# Mutating a minibinder against a DUF7668 domain-containing protein

A tryptophan on a strand of the target, a DUF7668 domain-containing protein, offered its broad aromatic ring to a 94-residue minibinder. Elsewhere, a binder strand paired with the target's N-terminal region.

Target sequence: MNRHSSSEAGAGRRFGGVNVSDDLRGFRVPERFRPLLEDIVRRIAVGDYEGVSRDFSPYAGDPRHDLGLWARQYPARLVPLPAAAWEEIECMHFEERSEWEVWVDLWSDCGRTDLTLLVDVIDHGGEIDVRVRDLRVM

Starting binder: PSILDRIVEKVLEKAIEVLKELGIPEDNLTIHVNREENAALLVLKISSEKAEEFKEKLGEILGLEPKDIKIAGPFDGIYDIRIRLSPDFAAILQ

Co-folded model of the target and the binder:
Amino acid sequence: MNRHSSSEAGAGRRFGGVNVSDDLRGFRVPERFRPLLEDIVRRIAVGDYEGVSRDFSPYAGDPRHDLGLWARQYPARLVPLPAAAWEEIECMHFEERSEWEVWVDLWSDCGRTDLTLLVDVIDHGGEIDVRVRDLRVM
Amino acid sequence: PSILDRIVEKVLEKAIEVLKELGIPEDNLTIHVNREENAALLVLKISSEKAEEFKEKLGEILGLEPKDIKIAGPFDGIYDIRIRLSPDFAAILQ
Repeated sequence: MNRHSSSEAGAGRRFGGVNVSDDLRGFRVPERFRPLLEDIVRRIAVGDYEGVSRDFSPYAGDPRHDLGLWARQYPARLVPLPAAAWEEIECMHFEERSEWEVWVDLWSDCGRTDLTLLVDVIDHGGEIDVRVRDLRVM
Repeated sequence: PSILDRIVEKVLEKAIEVLKELGIPEDNLTIHVNREENAALLVLKISSEKAEEFKEKLGEILGLEPKDIKIAGPFDGIYDIRIRLSPDFAAILQ
């Protein structure tokens, strides 16, 4: 039997036991999602955690999942996302579900923070749906 | 090799050392490379509470700020650890 080396044709194969993949497209958040994410962060910056949770969180109403817990005690003043934020935001695209997982670092008047908003974005043929999963120091 | 390639290789070497120390299988670790963006994303997804130790140890070894190596979860029992790498992280090569 021919030990076929199809593995030699693949790019980014392995490093030791670690999978190396180049099949992920676009670490950047599509521009069409940015206005909604900016609005959510703006509401967080003015302290509307209850409204954001009610409108977007799958965990709304669960006392174990207080969306504002970390943000209320964060020692810096949070601000709306500056333009530079979009270069720092991590995004994974799950094509089969038309879903994006977005890790949005929040910003303060002193720069980028370690307070991160974790969001799923689903595109239903142009209708954008957002699920806010978590907001914490990550 | 590019600057990004050298950064990725260094991070993977150190990540593998920490995984071995913590008894976490290497096949739980994936690196995604995007040549067009000149960036990479390291992802570890595990059900072990050692995920926080991994973040702490790797961040210390690489000299990363807390905001540059992230942990979320657990979501359905799974911790999710992420590092986005780019040429901006060239200090890691020192």

All structures and binding effects here were computed, and none was tested experimentally. Each candidate was built on the best design so far, called the reference, and compared with it. Mutations always refer to the binder.

## 1. Ile69→Val + Arg82→Lys

Binder Ile69 grazed target Met138, while binder Arg82 formed a salt bridge with target Glu101 and lay against target Trp103. The mutations were predicted to stabilize the complex and were kept. Val69 behaved much like isoleucine, but Lys82 paired with target Glu90 and touched target Met92 and Trp103. That switch may have helped, though neither mutation was tried alone.

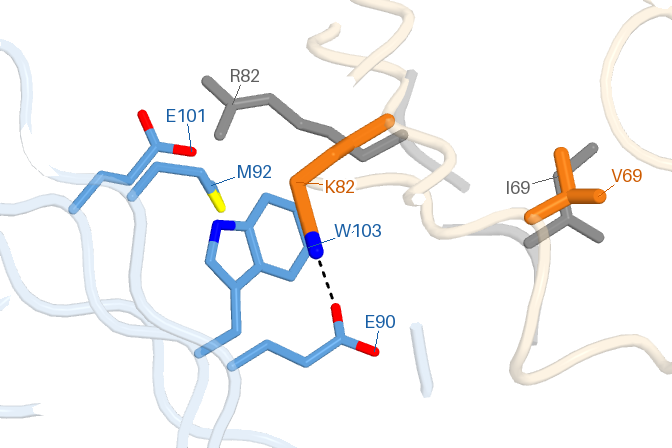
Arg82→Lys + Ile69→Val, with old side chains gray, new ones orange, and target Glu90, Met92, Glu101 and Trp103 blue. The close-ups each come from a single predicted structure, whose polar contacts are dashed; only those that persist from model to model count as bonds in the text.

## 2. Asp80→Glu

Binder Asp80, on the fourth strand, bridged to target Arg133 near the like-charged target Glu101. Once it was lengthened, the modelled interaction strengthened, giving a new reference. Glu80 kept both neighbors, so its extra reach perhaps allowed better salt-bridge geometry.

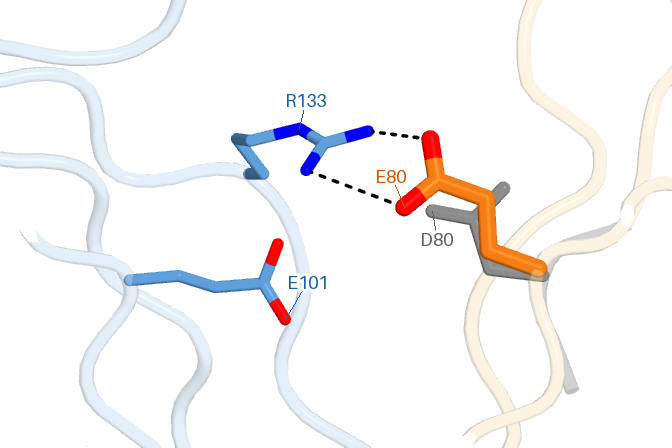
Asp80→Glu beside target Glu101 and Arg133.

## 3. Lys70→Leu + Glu80→Gln

Binder Lys70 paired with target Glu90 and leaned on target Trp103; binder Glu80 paired with target Arg133. This candidate was predicted to bind far less readily and was dropped. The binder shifted, with Leu70 against target Trp103, Arg136 and Met138, and Gln80 hydrogen-bonded to target Arg133. Losing the charge pairs was the likely cost.

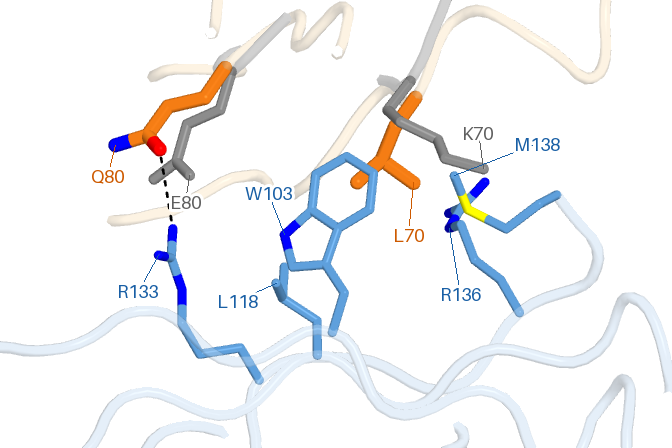
Lys70→Leu + Glu80→Gln near target Trp103, Arg133 and Met138, with the old binder overlaid on the new pose.

## 4. Ile71→Leu

Binder Ile71, on the third strand, rested against target Met138. The variant was expected to bind worse and was set aside. Leu71 made a backbone hydrogen bond to that methionine, but bonds to target Arg25 and His65 disappeared elsewhere. The strand may have preferred a β-branched side chain.

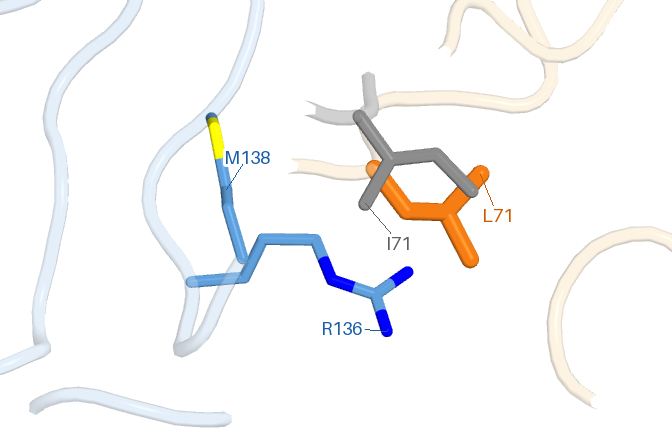
Ile71→Leu beside target Arg136 and Met138.

## 5. Leu12→Val + Phe75→Tyr

Binder Leu12, in the first helix, touched target Phe15, and binder Phe75 nestled among target Tyr59, Arg133 and Asp134. The pair greatly destabilized the modelled complex and was discarded. Val12 still reached its partner. Tyr75 hydrogen-bonded to target Asp134, but its loop lost backbone bonds to target Asp134 and His65, suggesting that the hydroxyl disturbed the fit.

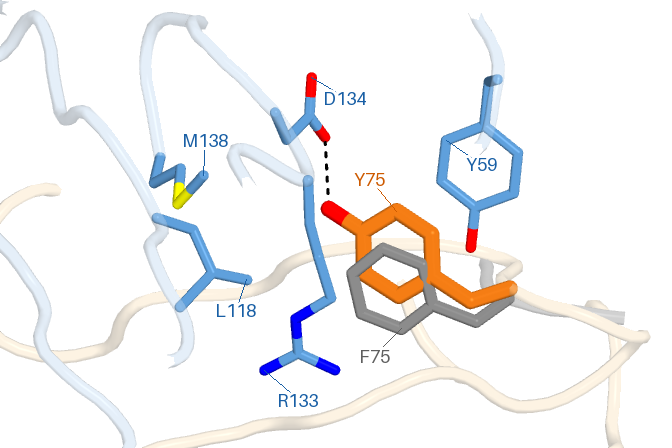
Phe75→Tyr among target Tyr59, Leu118, Arg133 and Asp134.

## 6. Asp5→Ser + Lys55→Pro

Binder Asp5 had no lasting target contact, whereas binder Lys55 hydrogen-bonded to the backbone of target Met138. With these mutations, the predicted interaction was undermined, so the reference stood. Neither new residue engaged the target. Proline removed the bond and may also have strained the second helix.

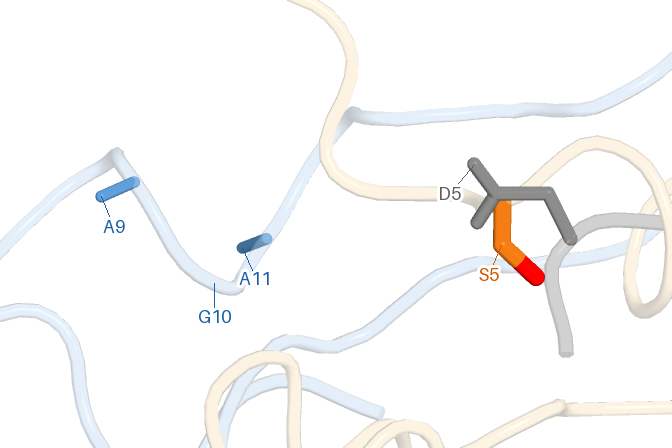
Asp5→Ser with target Ala9, Gly10 and Ala11.

## 7. Ile31→Glu + Lys70→Val

Binder Ile31 paired backbones with target Asn19 and Ser21, while binder Lys70 met target Glu90 and Trp103. The binder was now computed to bind much less readily, and both mutations were dropped. The pose moved, although Glu31 preserved the strand pairing. Plausible penalties were its charge against hydrophobic target Val20 and Val70's inability to form a salt bridge.

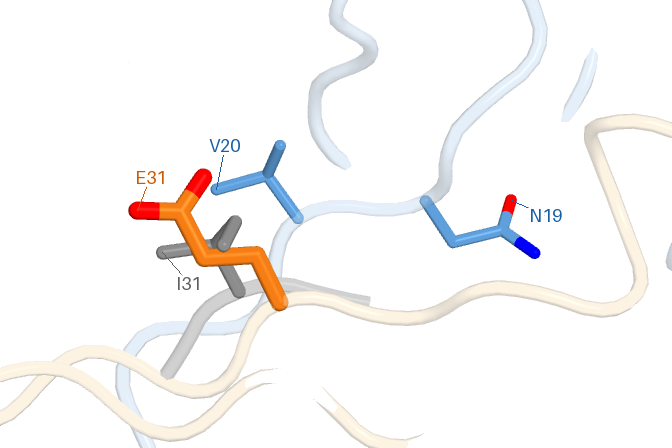
Ile31→Glu beside target Asn19 and Val20.

## 8. Asn28→Ser + Lys67→Arg

In the binder's loops, Asn28 had no regular partner, and Lys67 bonded to target Thr113's backbone beside target Arg112 and Asp114. The variant was predicted to bind better and became the reference. Ser28 stayed free, Arg67 lay against target Arg112 and Asp114, and binder Glu26 and Asp27 gained hydrogen bonds to target Gly17. Either loop could have supplied the benefit.

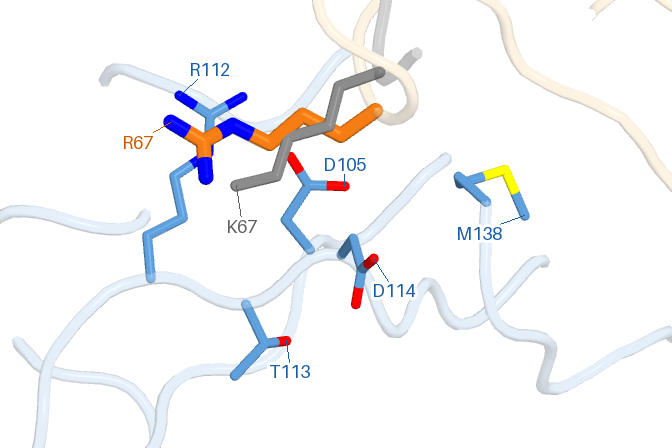
Lys67→Arg near target Arg112, Thr113 and Asp114.

## 9. Glu26→Gln + Arg67→Tyr

Binder Glu26 bonded to target Gly17's backbone, and binder Arg67 touched target Arg112 and Asp114. The computed outcome was a much less stable complex, so neither mutation was kept. Both new residues retained their neighbors, but Gln26 lacked the hydrogen bond. That small difference hardly explained so large a drop.

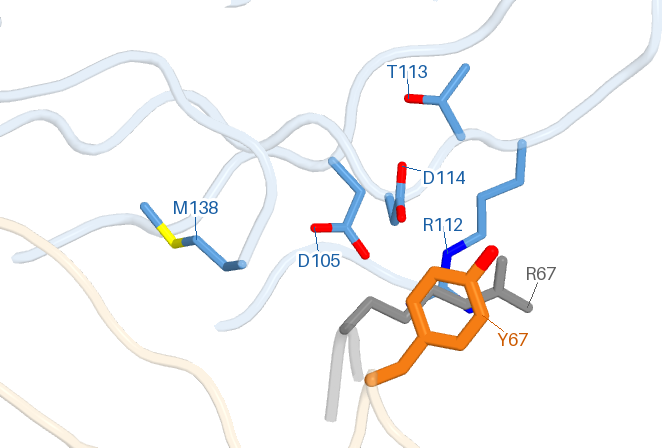
Arg67→Tyr near target Arg112 and Asp114.

## 10. Lys55→Tyr

Binder Lys55 both touched and hydrogen-bonded to target Met138. Once tyrosine replaced it, the predicted interaction was severely undermined, and lysine stayed. Tyr55 found no lasting partner, and binder Glu52 lost its salt bridge to target Arg136. A flexible amine apparently suited the end of the target chain better than a ring.

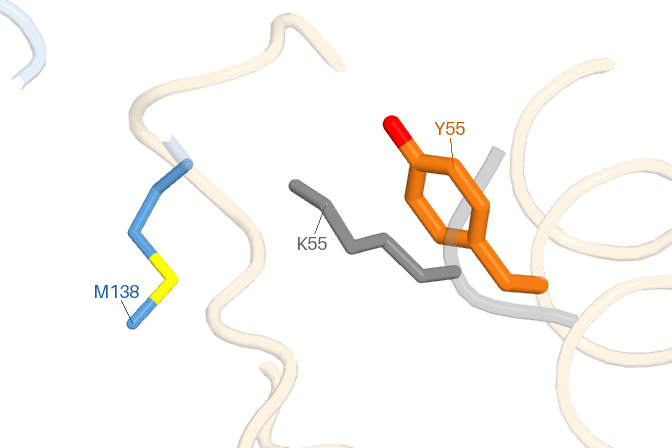
Lys55→Tyr with target Met138.

## 11. Lys70→Tyr

Binder Lys70 now bridged to target Asp105 while lying against target Trp103, Thr116 and Met138. This candidate was expected to bind far less readily and was rejected. Tyr70 still touched the tryptophan and methionine but lost the salt bridge. As with leucine and valine, packing seemed a poor substitute for positive charge.

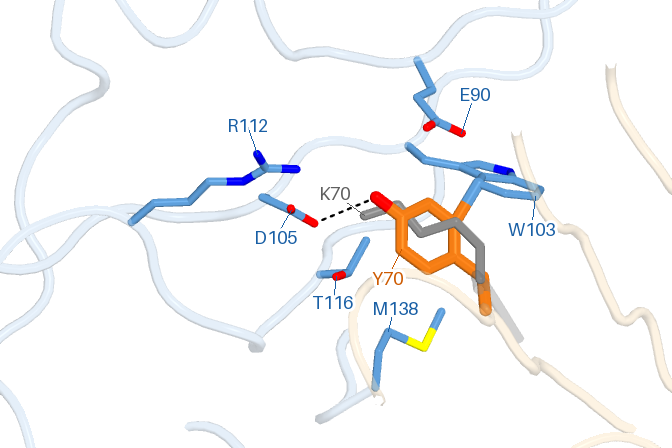
Lys70→Tyr among target Trp103, Asp105, Thr116 and Met138.

## 12. Asn34→Glu + Arg67→Pro

Binder Asn34, on the first strand, bonded to target Leu24's backbone; binder Arg67 rested on target Arg112 and Asp114. The variant was predicted to bind better and became the reference. In a shifted pose, Glu34 formed a salt bridge with target Arg25 and bonded to the backbone of target Arg25 and Gly26, despite nearby target Asp23. Pro67 only brushed target Arg112. Glu34 looked the likelier contributor but was never tested alone.

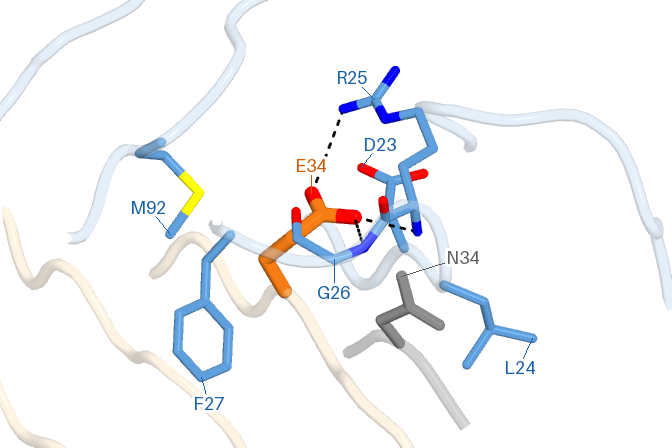
Asn34→Glu near target Asp23, Arg25, Gly26 and Phe27, with the old binder overlaid on the new pose.

## 13. Leu19→Gly + Glu36→Asp

Binder Leu19 skimmed target Val18, while binder Glu36 bonded to target Phe27's backbone and bridged to target Arg28. The mutations left predicted stability about unchanged and were not adopted. Gly19 lost contact, and the shorter Asp36 scarcely reached target Gly26 and Phe27. The lost interactions were perhaps dispensable, or offset by new packing elsewhere.

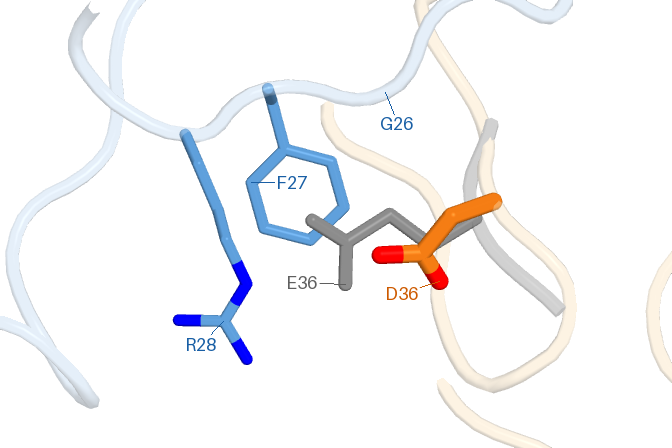
Glu36→Asp beside target Gly26, Phe27 and Arg28.

## 14. Glu13→Pro + Glu26→Asn

Binder Glu13 leaned on target Phe15, and binder Glu26 bonded to target Gly17. With both replaced, the modelled interaction weakened, so the reference held. Asn26 bonded to target Gly16's backbone instead. Pro13 lost its contact and, lacking a backbone amide hydrogen, may have distorted the first helix.

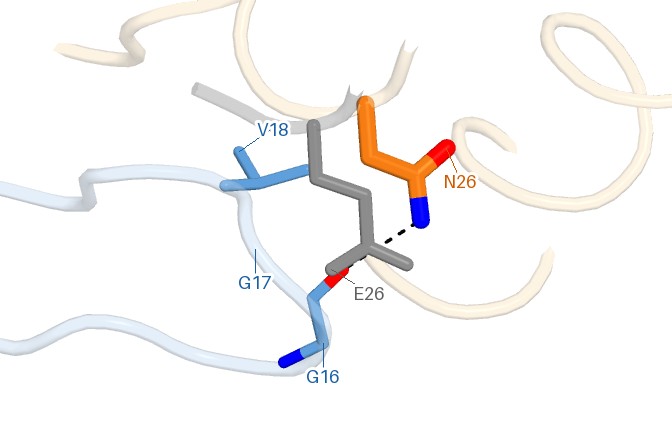
Glu26→Asn beside target Gly16, Gly17 and Val18.

## 15. Val33→Phe + Ala39→Lys

Binder Val33 paired backbones with target Ser21 and Asp23, and binder Ala39 sat against target Phe27. The resulting binder was predicted to bind far less readily and was discarded. Phe33 touched target Val20 but lost the backbone bonds, while Lys39 still met target Phe27. Added bulk at either position may have pried the strands apart.

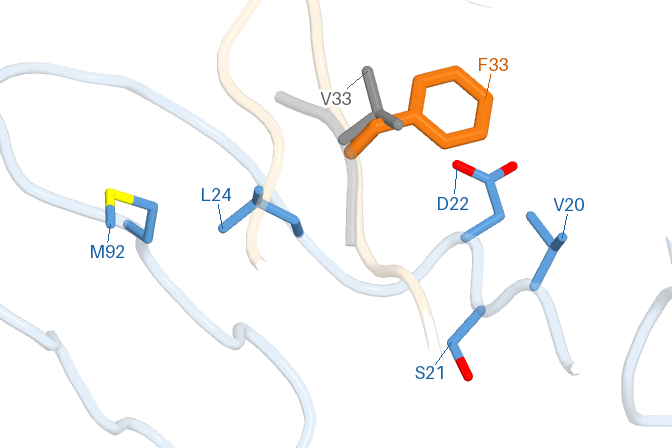
Val33→Phe near target Val20, Ser21 and Asp22.

## 16. Leu12→Met + Glu26→Tyr

Binder Leu12 contacted target Phe15, and binder Glu26 bonded to target Gly17. The variant was expected to bind about equally and was not carried forward. Met12 reached target Phe15 and Val20, while Tyr26 touched the glycine without a hydrogen bond. Either that bond mattered little or methionine compensated.

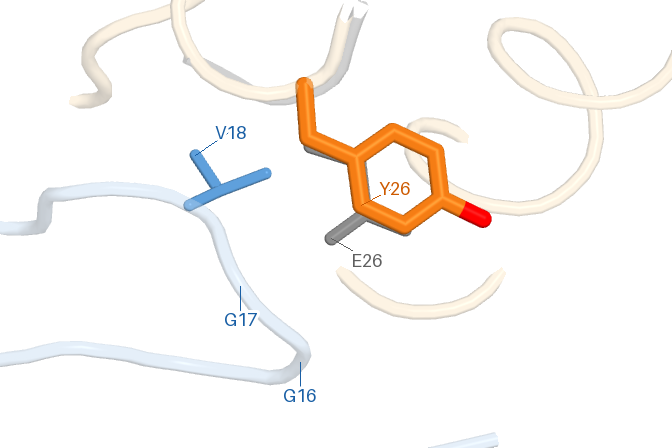
Glu26→Tyr beside target Gly16, Gly17 and Val18.

## 17. Leu12→Val

Binder Leu12, against target Phe15, was this time shortened alone. The mutation destabilized the modelled complex and was dropped. Val12 still touched the ring, but binder Glu13 no longer did. Valine's shorter reach and lower helix propensity may have loosened this patch.

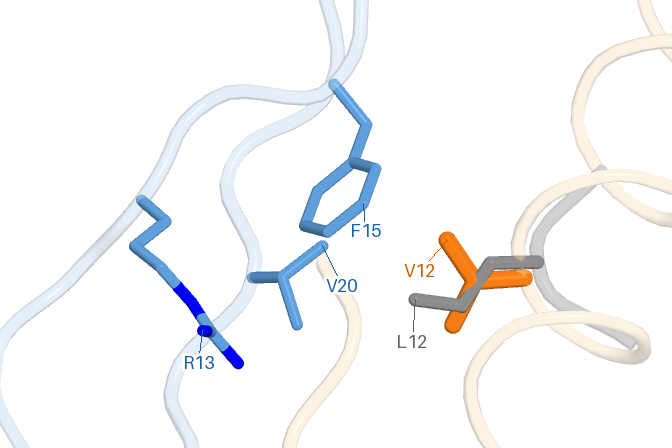
Leu12→Val near target Arg13, Phe15 and Val20.

## What the predictions favored

Candidate 12 was the best overall, with far better predicted binding than the start. It carried Asn28→Ser + Asn34→Glu + Lys67→Pro + Ile69→Val + Asp80→Glu + Arg82→Lys, and its interface was modelled with confidence.

Final binder: PSILDRIVEKVLEKAIEVLKELGIPEDSLTIHVEREENAALLVLKISSEKAEEFKEKLGEILGLEPPDVKIAGPFDGIYEIKIRLSPDFAAILQ

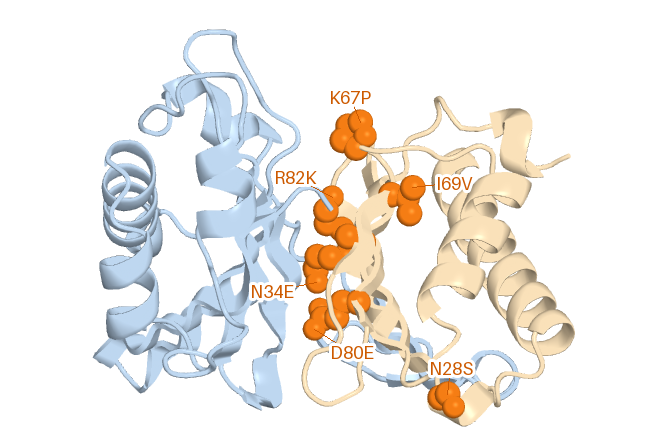
The final complex, with the target pale blue, the binder pale orange and side chains that differ from the start as orange spheres.

The predictions favored a binder strand pairing with target Asn19 to Asp23 through β-branched Ile31 and Val33, followed by an acidic Glu34 facing target Arg25. Target Phe15 suited leucine, or possibly methionine, at binder position 12. Binder Ala39, Ile71 and Phe75 supplied further nonpolar surface.

Around target Trp103, the models favored complementary charges: binder Lys70 with target Asp105, binder Glu80 with target Arg133, and binder Lys82 with target Glu90. Lysine was also preferred at binder position 55, although its contact did not persist in the final pose.

The predictions argued against uncharged residues at binder position 70, valine at 12, tyrosine at 55 and leucine at 71. On the weaker evidence of paired mutations, they also discouraged helix prolines, charge at 31, and extra bulk at 33 or 39.